User: How can an antibody grip a surface where an exposed tyrosine sits among acidic, basic and amide side chains? My target is a glutaredoxin-C6-like protein from malvids, possibly one domain of it, and my binder is an antibody Fv.

Target: MALSKAKQIVSSAPVVVFSKSYCGFCNRVKQLFTQLGAAYKAIELDEERDGYEIQSALAEWTGRRTVPNVFISSKHIGGSDS

Starting Fv: VH: EVQLQESGPSLVKPSQTLSLTCSVTGDFVRYRALSWIRKFPGNKLEYMGYIDWQGKKGYHPSLKSRISITRDTSKNQHYLQLSSVTTEDTATYYCANGSLEYWGEGTLVTVSA VL: DIVLTQSPATLSVTPGDSVSLSCRASQSIGKFLHWYQQKSHESPRLLIKYASTLESGIPSRFSGSGSGTDFTLSINSVETEDFGMYFCQQSLDQPFTFGGGTKLEIK

A model of the two together, with the target as the first chain:
């Protein structure tokens, strides 16, 4: 359920950022995409009903259990340190 | 619907530790982040810090030596402790979710001898 | 810390007037700016998120604009229930910070 939802979200936009609204690094990554003129979709895990399960599924799928967690063209890129 | 309610003493003496509880209904603390904010006399708001569902914490640098934000998922509660208080810590204290969209009613804490 | 400066400190108006409130950031914060209303004896109420997105349940007479360092909250045709304090808040960097507020009061 959560993994299939995460994969659907990742495929829904050219750039997808899994984020938390209080995360400074997440917000700087979003600002960077805006400055570059890149369209992106942000999922604020702390505001999703199932955000906990989505984050756990992303960790199992990609190996990254933290935010930001970034996908470009449905490919995992990593976080702000990548 | 999600509701947040602060509770604790309304009067605390200088040098003591201020302890507040945020009780949550309509959601589970285990799966959410929570922030603490205070409003001083004169309408100045200050973000104090947060704790999230992975236990990650972030504190305002000016409070870092005196603040502790914790939770108890079995009681569905978050807690704020602020040590070594002075009269300058007199404020209305609020809990809110991580994005500051939902706020509790607030509780006035007066620090006075 | 990112400093938010709100102006004016007090704005006196008659119901039916349209008004604009200013918030200026000490550095660019993109669209990571939010607006709150706080009436006497109430908690802050989120009005606008991310500079221009109206929160669910907020009347359409409220709107937000701006990005970078200059932001505006607009109220088209002020109603009596709109009087109170208005705060901006930035979420680009921790710690989150608030502006000093604008008091909207009846003339």

Reply: It has to cover the ring while giving polar groups partners in place of water. At the start, heavy Ala33, Tyr50 and Asp52 and light Phe96 surround target Tyr22. Heavy Asp52 also pairs with target Lys20, and light Asp93 with target Arg28. Numbering is sequential along each chain, not by an antibody scheme. All structures here are models, and binding effects are predicted from them rather than measured. Each variant is compared with the baseline, the best design so far.

User: Would light L92I+Q94Y be expected to raise or lower binding?

Reply: Lower it, most likely. In CDR-L3, light Leu92 lies against target Asn27, Arg28 and Gln31, while light Gln94 hydrogen-bonds to the backbone of target Tyr22. The variant has no reliable bound model, and neither replacement can be singled out.

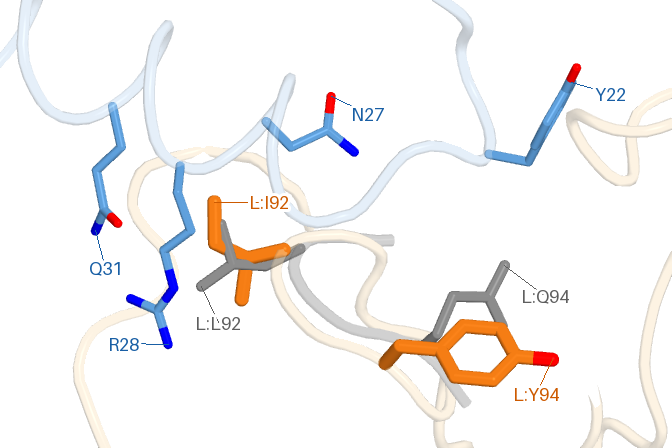
Light L92I+Q94Y with target Tyr22, Asn27, Arg28 and Gln31; old side chains are gray, new ones orange and target residues blue. Here and below, any dashes link polar atoms that lie close in one sampled model; the text goes by what most predictions agree on, which may be fewer bonds.

User: Is the light S28E+G30W variant expected to hold onto the target as well as before?

Reply: No, it is predicted to hold on less well. Both original CDR-L1 residues only graze target Gln31. Larger side chains may crowd this edge, but their placement is uncertain.

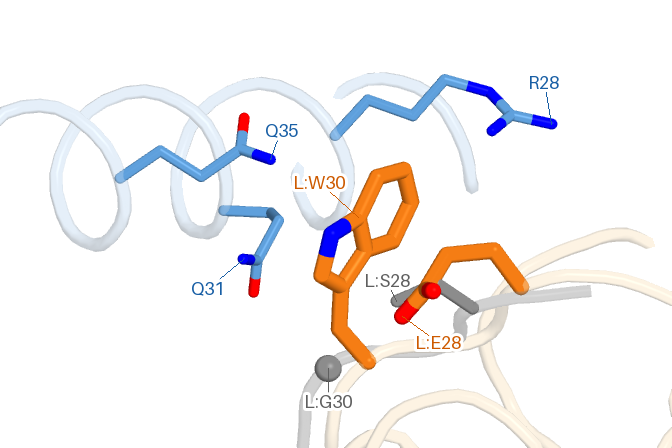
Light S28E+G30W with target Arg28, Gln31 and Gln35.

User: Is modelled binding preserved, improved or reduced following light G30L?

Reply: Greatly reduced, in the prediction, with no convincing docked arrangement. Both variants that enlarge light Gly30 lose ground, suggesting that room near target Gln31 is limited or that the loop needs glycine's backbone freedom.

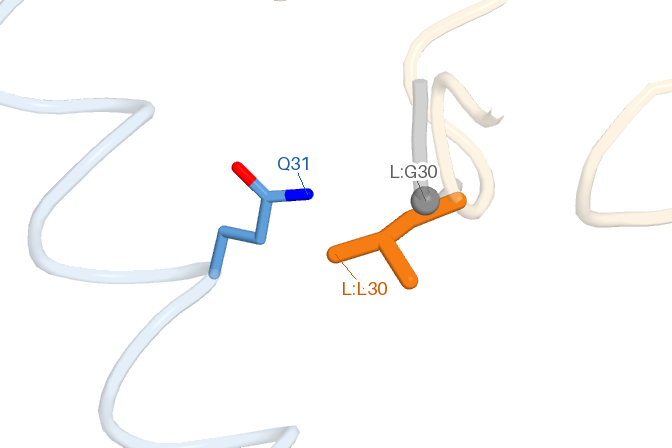
Light G30L with target Gln31.

User: Is heavy Y50T predicted to disrupt association with the target?

Reply: No, modelled association is about the same, and the baseline stays. Threonine in this CDR-H2 position still touches target Tyr22, and heavy Trp53 gains contact with target Gly51. A large ring seems dispensable in this background.

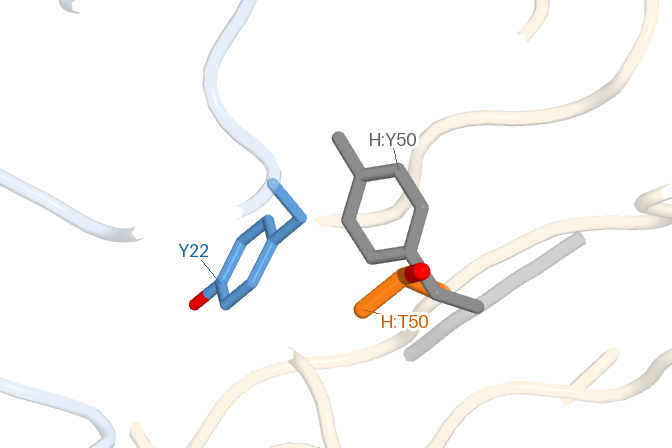
Heavy Y50T with target Tyr22.

User: Would heavy A33S + light L92I be expected to raise or lower binding?

Reply: Raise it, most likely, and both enter the baseline. Heavy Ala33 in CDR-H1 rests on target Tyr22, whereas serine, with its added hydroxyl, hydrogen-bonds to target Asp46. Light Ile92 keeps leucine's helix contacts. Heavy Lys56 also reaches target Tyr22, though heavy Gln54 loses its bond to the backbone of target Arg65. The serine bond may explain the predicted gain, but neither replacement is tested alone.

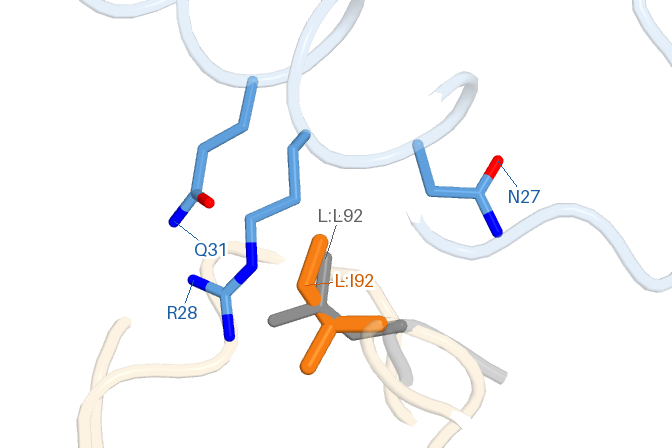
Light L92I with target Asn27, Arg28 and Gln31.

User: With light Q94Y alone, is this baseline expected to hold on as well as before?

Reply: No, its predicted hold is far weaker, and no dependable complex emerges. The slim, flexible amide of light Gln94 reaches the backbone of target Tyr22, which a rigid phenol ring probably cannot do in the same way.

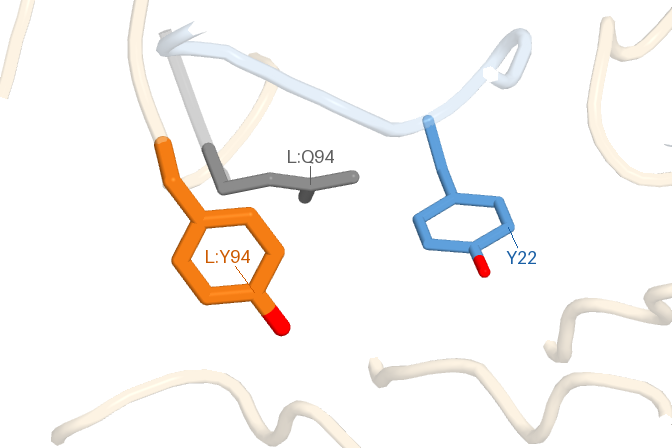
Light Q94Y with target Tyr22.

User: Is computed binding preserved, improved or reduced following light S91T?

Reply: Preserved, by prediction, so serine stays. This CDR-L3 residue bonds to target Asn27 through its own backbone, which may be why an extra methyl group matters little. A new backbone bond from heavy Gly98 to target Ser21 brings no clear benefit.

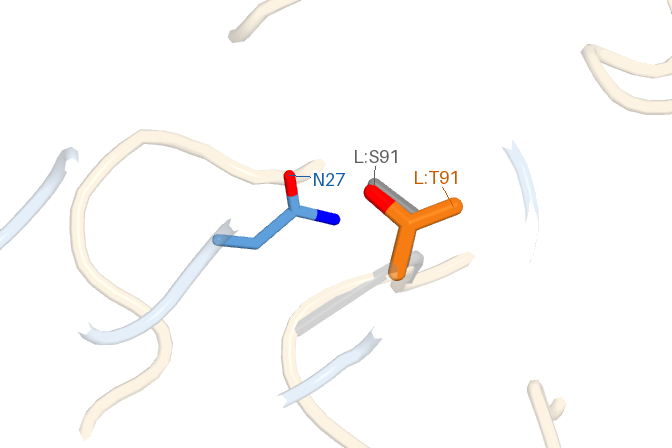
Light S91T with target Asn27.

User: Is light F32L+D93S predicted to disrupt association?

Reply: Yes, severely in the model. Light Phe32 spreads over target Asn27, Lys30 and Gln31, and light Asp93 forms a salt bridge with target Arg28. The variant removes both the flat ring and the charge, and without a trustworthy structure their effects cannot be separated.

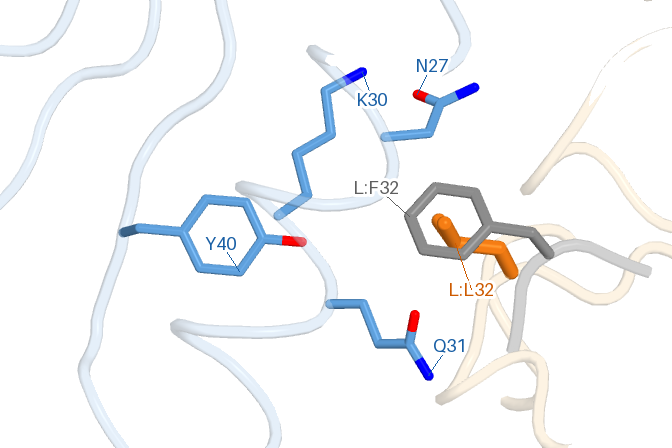
Light F32L with target Asn27, Lys30, Gln31 and Tyr40.

User: Would heavy V29R be expected to raise or lower binding?

Reply: Raise it, most likely, so it joins the baseline. Valine has no stable target contact, and arginine only brushes target Glu48 and Arg49. Its CDR-H1 neighbors change more: heavy Asp27 gains a salt bridge with target Arg49, and heavy Arg30 bonds to the backbone of target Glu47. Some contacts go, including heavy Tyr31 against target Tyr52. The benefit appears indirect, perhaps from a repositioned loop.

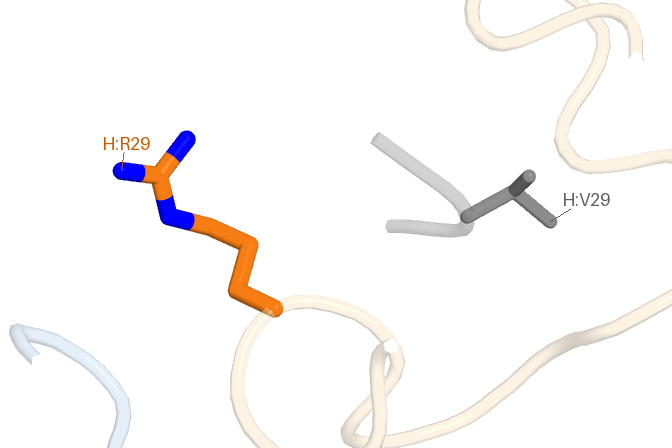
Heavy V29R, with the old binder laid onto the new pose and no target residue close enough to draw.

User: Is the heavy N97T+S99L variant predicted to hold on as well as the baseline?

Reply: No, it is expected to hold on much less well. Heavy Asn97 and Ser99 in CDR-H3 both hydrogen-bond to target Glu47. Threonine has less reach than asparagine, and leucine's side chain cannot donate a hydrogen bond, so the carboxylate may lose its partners. The variant's geometry is unresolved.

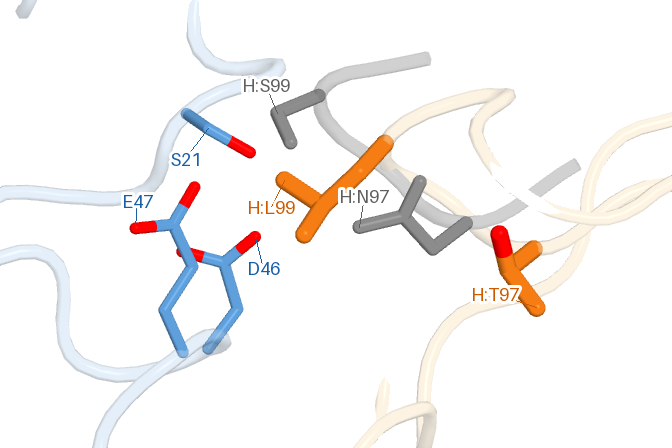
Heavy N97T+S99L with target Ser21, Asp46 and Glu47.

User: Is modelled binding preserved, improved or reduced following heavy Y50F+G98S?

Reply: Predicted binding is sharply reduced. Heavy Tyr50 loses its hydroxyl beside target Tyr22, while heavy Gly98, which skims target Ser21 and Glu47, acquires a side chain. No credible complex results, and the original contacts do not explain so large an effect.

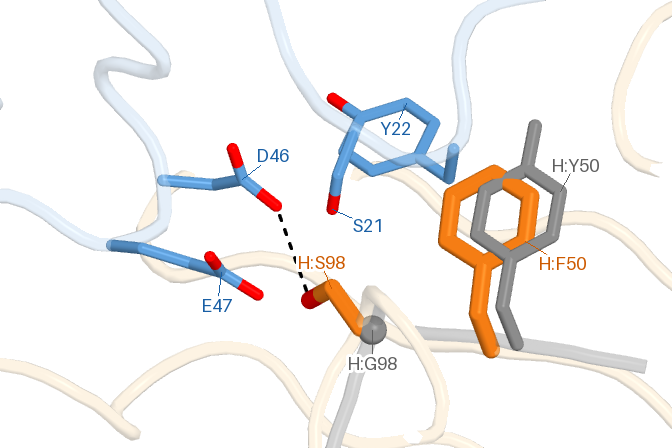
Heavy Y50F+G98S with target Ser21, Tyr22, Asp46 and Glu47.

User: Is heavy R30M + light I92V expected to disrupt association?

Reply: Yes, computed association is badly disrupted, with no settled binding position. Heavy Arg30 lies along target Glu47, Glu48 and Arg49, bonding to the backbone of the first. Methionine removes possible repulsion from target Arg49, but also arginine's hydrogen-bond donors. Valine trims light Ile92 where it meets the target helix. Either loss could matter.

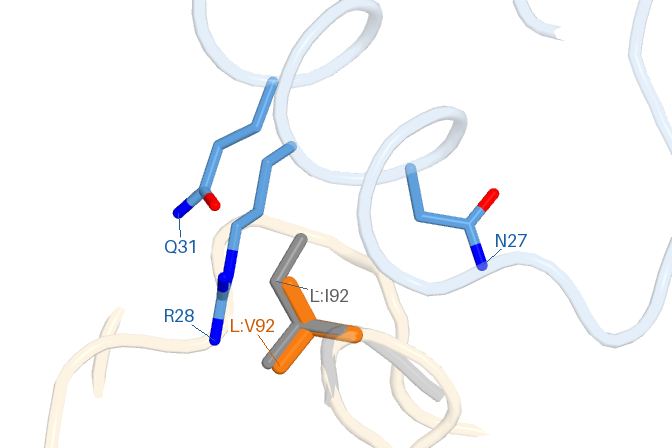
Light I92V with target Asn27, Arg28 and Gln31.

User: Would heavy D52E+S99A be expected to raise or lower binding?

Reply: Lower it, most likely. The longer heavy Glu52 keeps the salt bridge to target Lys20 but loses the hydrogen bond to target Tyr22. Heavy Ala99 gives up serine's bonds to target Ser21 and Glu47, and heavy Trp53 loses packing too. Keeping the charge pair is apparently not enough when nearby bonds go.

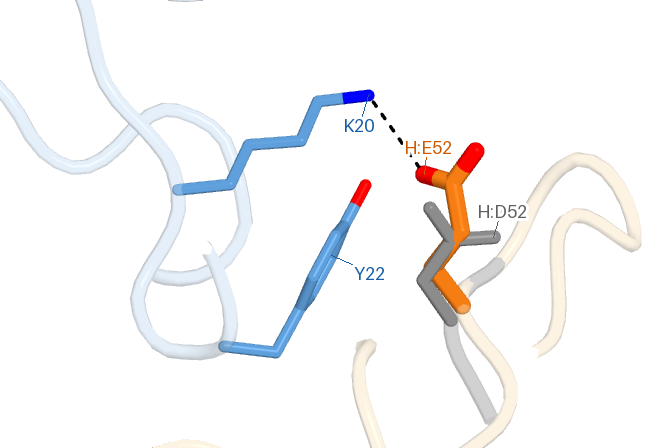
Heavy D52E with target Lys20 and Tyr22.

User: Is the heavy Q54D + light D93N variant still expected to hold on as well?

Reply: Yes, and it is predicted to hold even better, so both are carried forward. Heavy Asp54 trades glutamine's hydrogen bonds to target Lys20 and Gln55 for a salt bridge with that lysine, alongside heavy Asp52. Light Asn93 meets target Arg28 with a hydrogen bond instead of a salt bridge, and the backbone of light Ile92 now bonds to the same arginine. Extra charge around the lysine may help, but the credit cannot be divided.

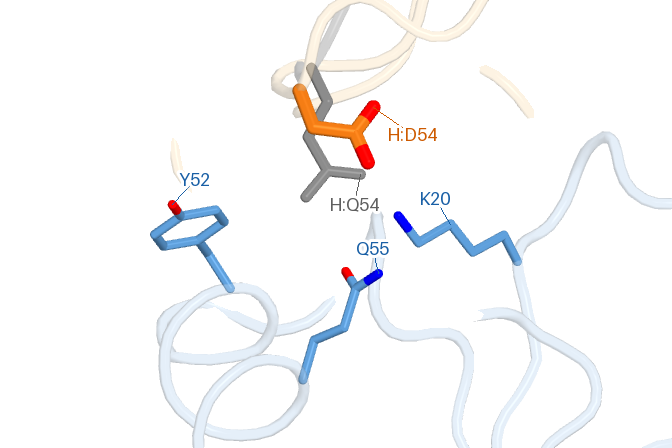
Heavy Q54D with target Lys20, Tyr52 and Gln55.

User: On this baseline, is predicted binding preserved, improved or reduced following light Q94Y?

Reply: Reduced, according to the model. The bond to the backbone of target Tyr22 disappears, and light Tyr94 finds no lasting contact in exchange. That supports the inference that glutamine supplies a bond the ring cannot replace.

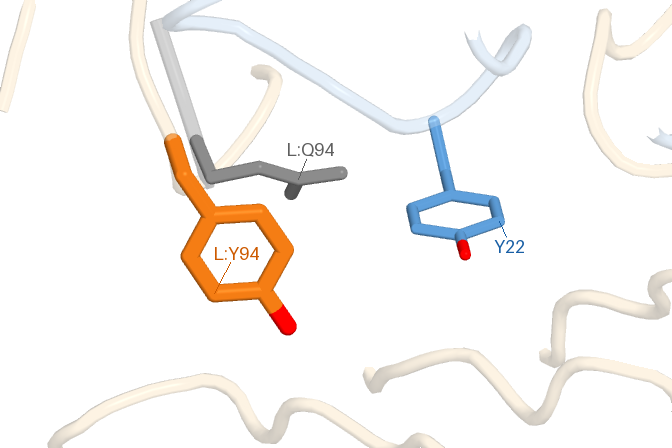
Light Q94Y with target Tyr22.

User: Is heavy Y50K + light F96P expected to disrupt association?

Reply: Yes, the predicted disruption is large. Both original rings press against target Tyr22. Lysine brings a charge and proline constrains the CDR-L3 backbone, so together they may dismantle the pocket, although the variant cannot be placed with confidence.

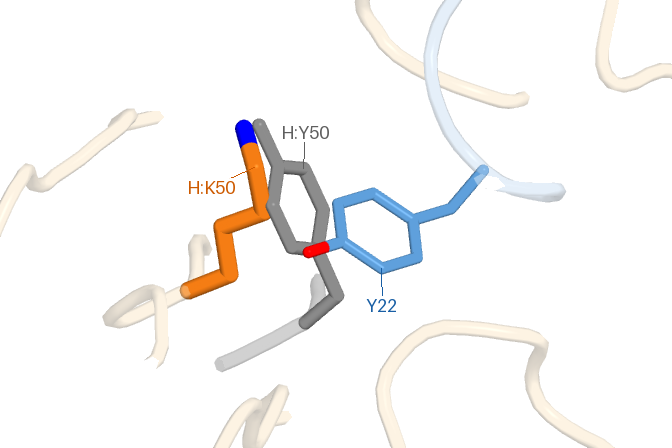
Heavy Y50K with target Tyr22.

User: Against the present baseline, would heavy Y50T be expected to raise or lower binding?

Reply: Lower it, most likely. Threonine again touches target Tyr22, but heavy Lys56 loses contact with that ring and heavy Asp52 stops packing against target Lys20, despite gains for heavy Arg30 and Trp53. Both lost contacts are absent from the starting design, which may be why the same replacement is neutral there.

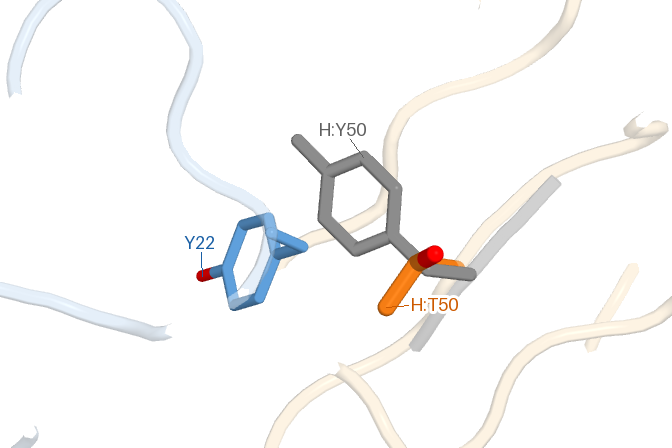
Heavy Y50T with target Tyr22.

User: Is the heavy Y31R + light Q94Y variant predicted to hold on as well as the baseline?

Reply: No, its modelled hold is far weaker. Heavy Tyr31 only grazes target Asp46, whereas arginine lies against target Tyr52 and forms a salt bridge with target Glu53. However, light Tyr94 again loses the bond to target Tyr22, and heavy Arg32 loses its backbone bond with target Asp46. The new salt bridge does not rescue the pair, and arginine's effect alone is unknown.

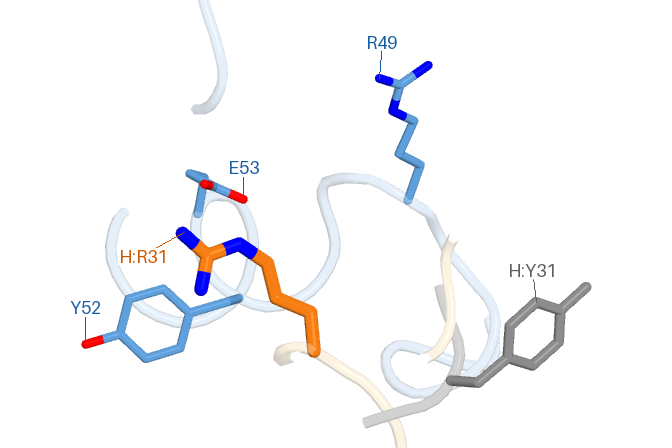
Heavy Y31R with target Arg49, Tyr52 and Glu53, the old binder laid onto the new pose.

User: Which design comes out best overall?

Reply: The one carrying heavy V29R+A33S+Q54D and light L92I+D93N. Its predicted binding is far better than the starting design's, with moderate confidence in the modelled interface.

Final Fv: VH: EVQLQESGPSLVKPSQTLSLTCSVTGDFRRYRSLSWIRKFPGNKLEYMGYIDWDGKKGYHPSLKSRISITRDTSKNQHYLQLSSVTTEDTATYYCANGSLEYWGEGTLVTVSA VL: DIVLTQSPATLSVTPGDSVSLSCRASQSIGKFLHWYQQKSHESPRLLIKYASTLESGIPSRFSGSGSGTDFTLSINSVETEDFGMYFCQQSINQPFTFGGGTKLEIK

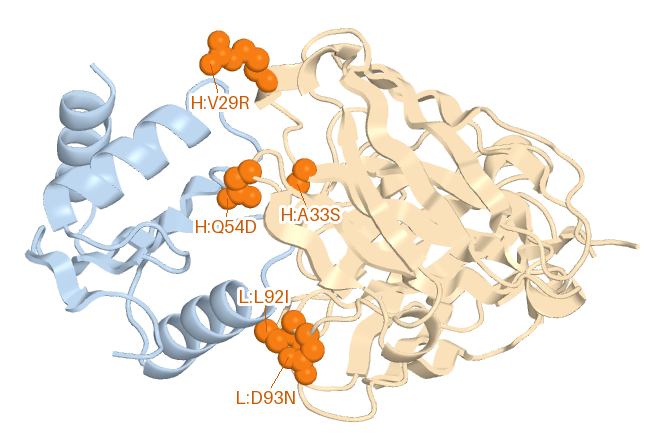
The whole final complex, with the target pale blue, the binder pale orange and side chains that differ from the start as orange spheres.

User: What does this target want from a binder?

Reply: The predictions favor an aromatic pocket for target Tyr22, formed by heavy Tyr50 and light Phe96, with light Gln94 bonding to the target backbone there. They favor short acids at heavy 52 and 54 for target Lys20, and small hydrogen-bond donors at heavy 33, 97 and 99 for target Asp46 and Glu47. Arginine at heavy 29 seems to help heavy Asp27 and Arg30 engage that same target loop. Along the target helix, the favored design packs with light Phe32 and Ile92, and a neutral amide at light 93 can serve target Arg28.

They disfavor tyrosine at light 94, bulk at light 30 and, once the surrounding contacts are in place, threonine at heavy 50. Variants that strip the donors from CDR-H3 or remove the pocket's rings together also fare poorly. Many of these preferences come from paired replacements, so they are less certain than those isolated at heavy 29 and 50 and light 30 and 94.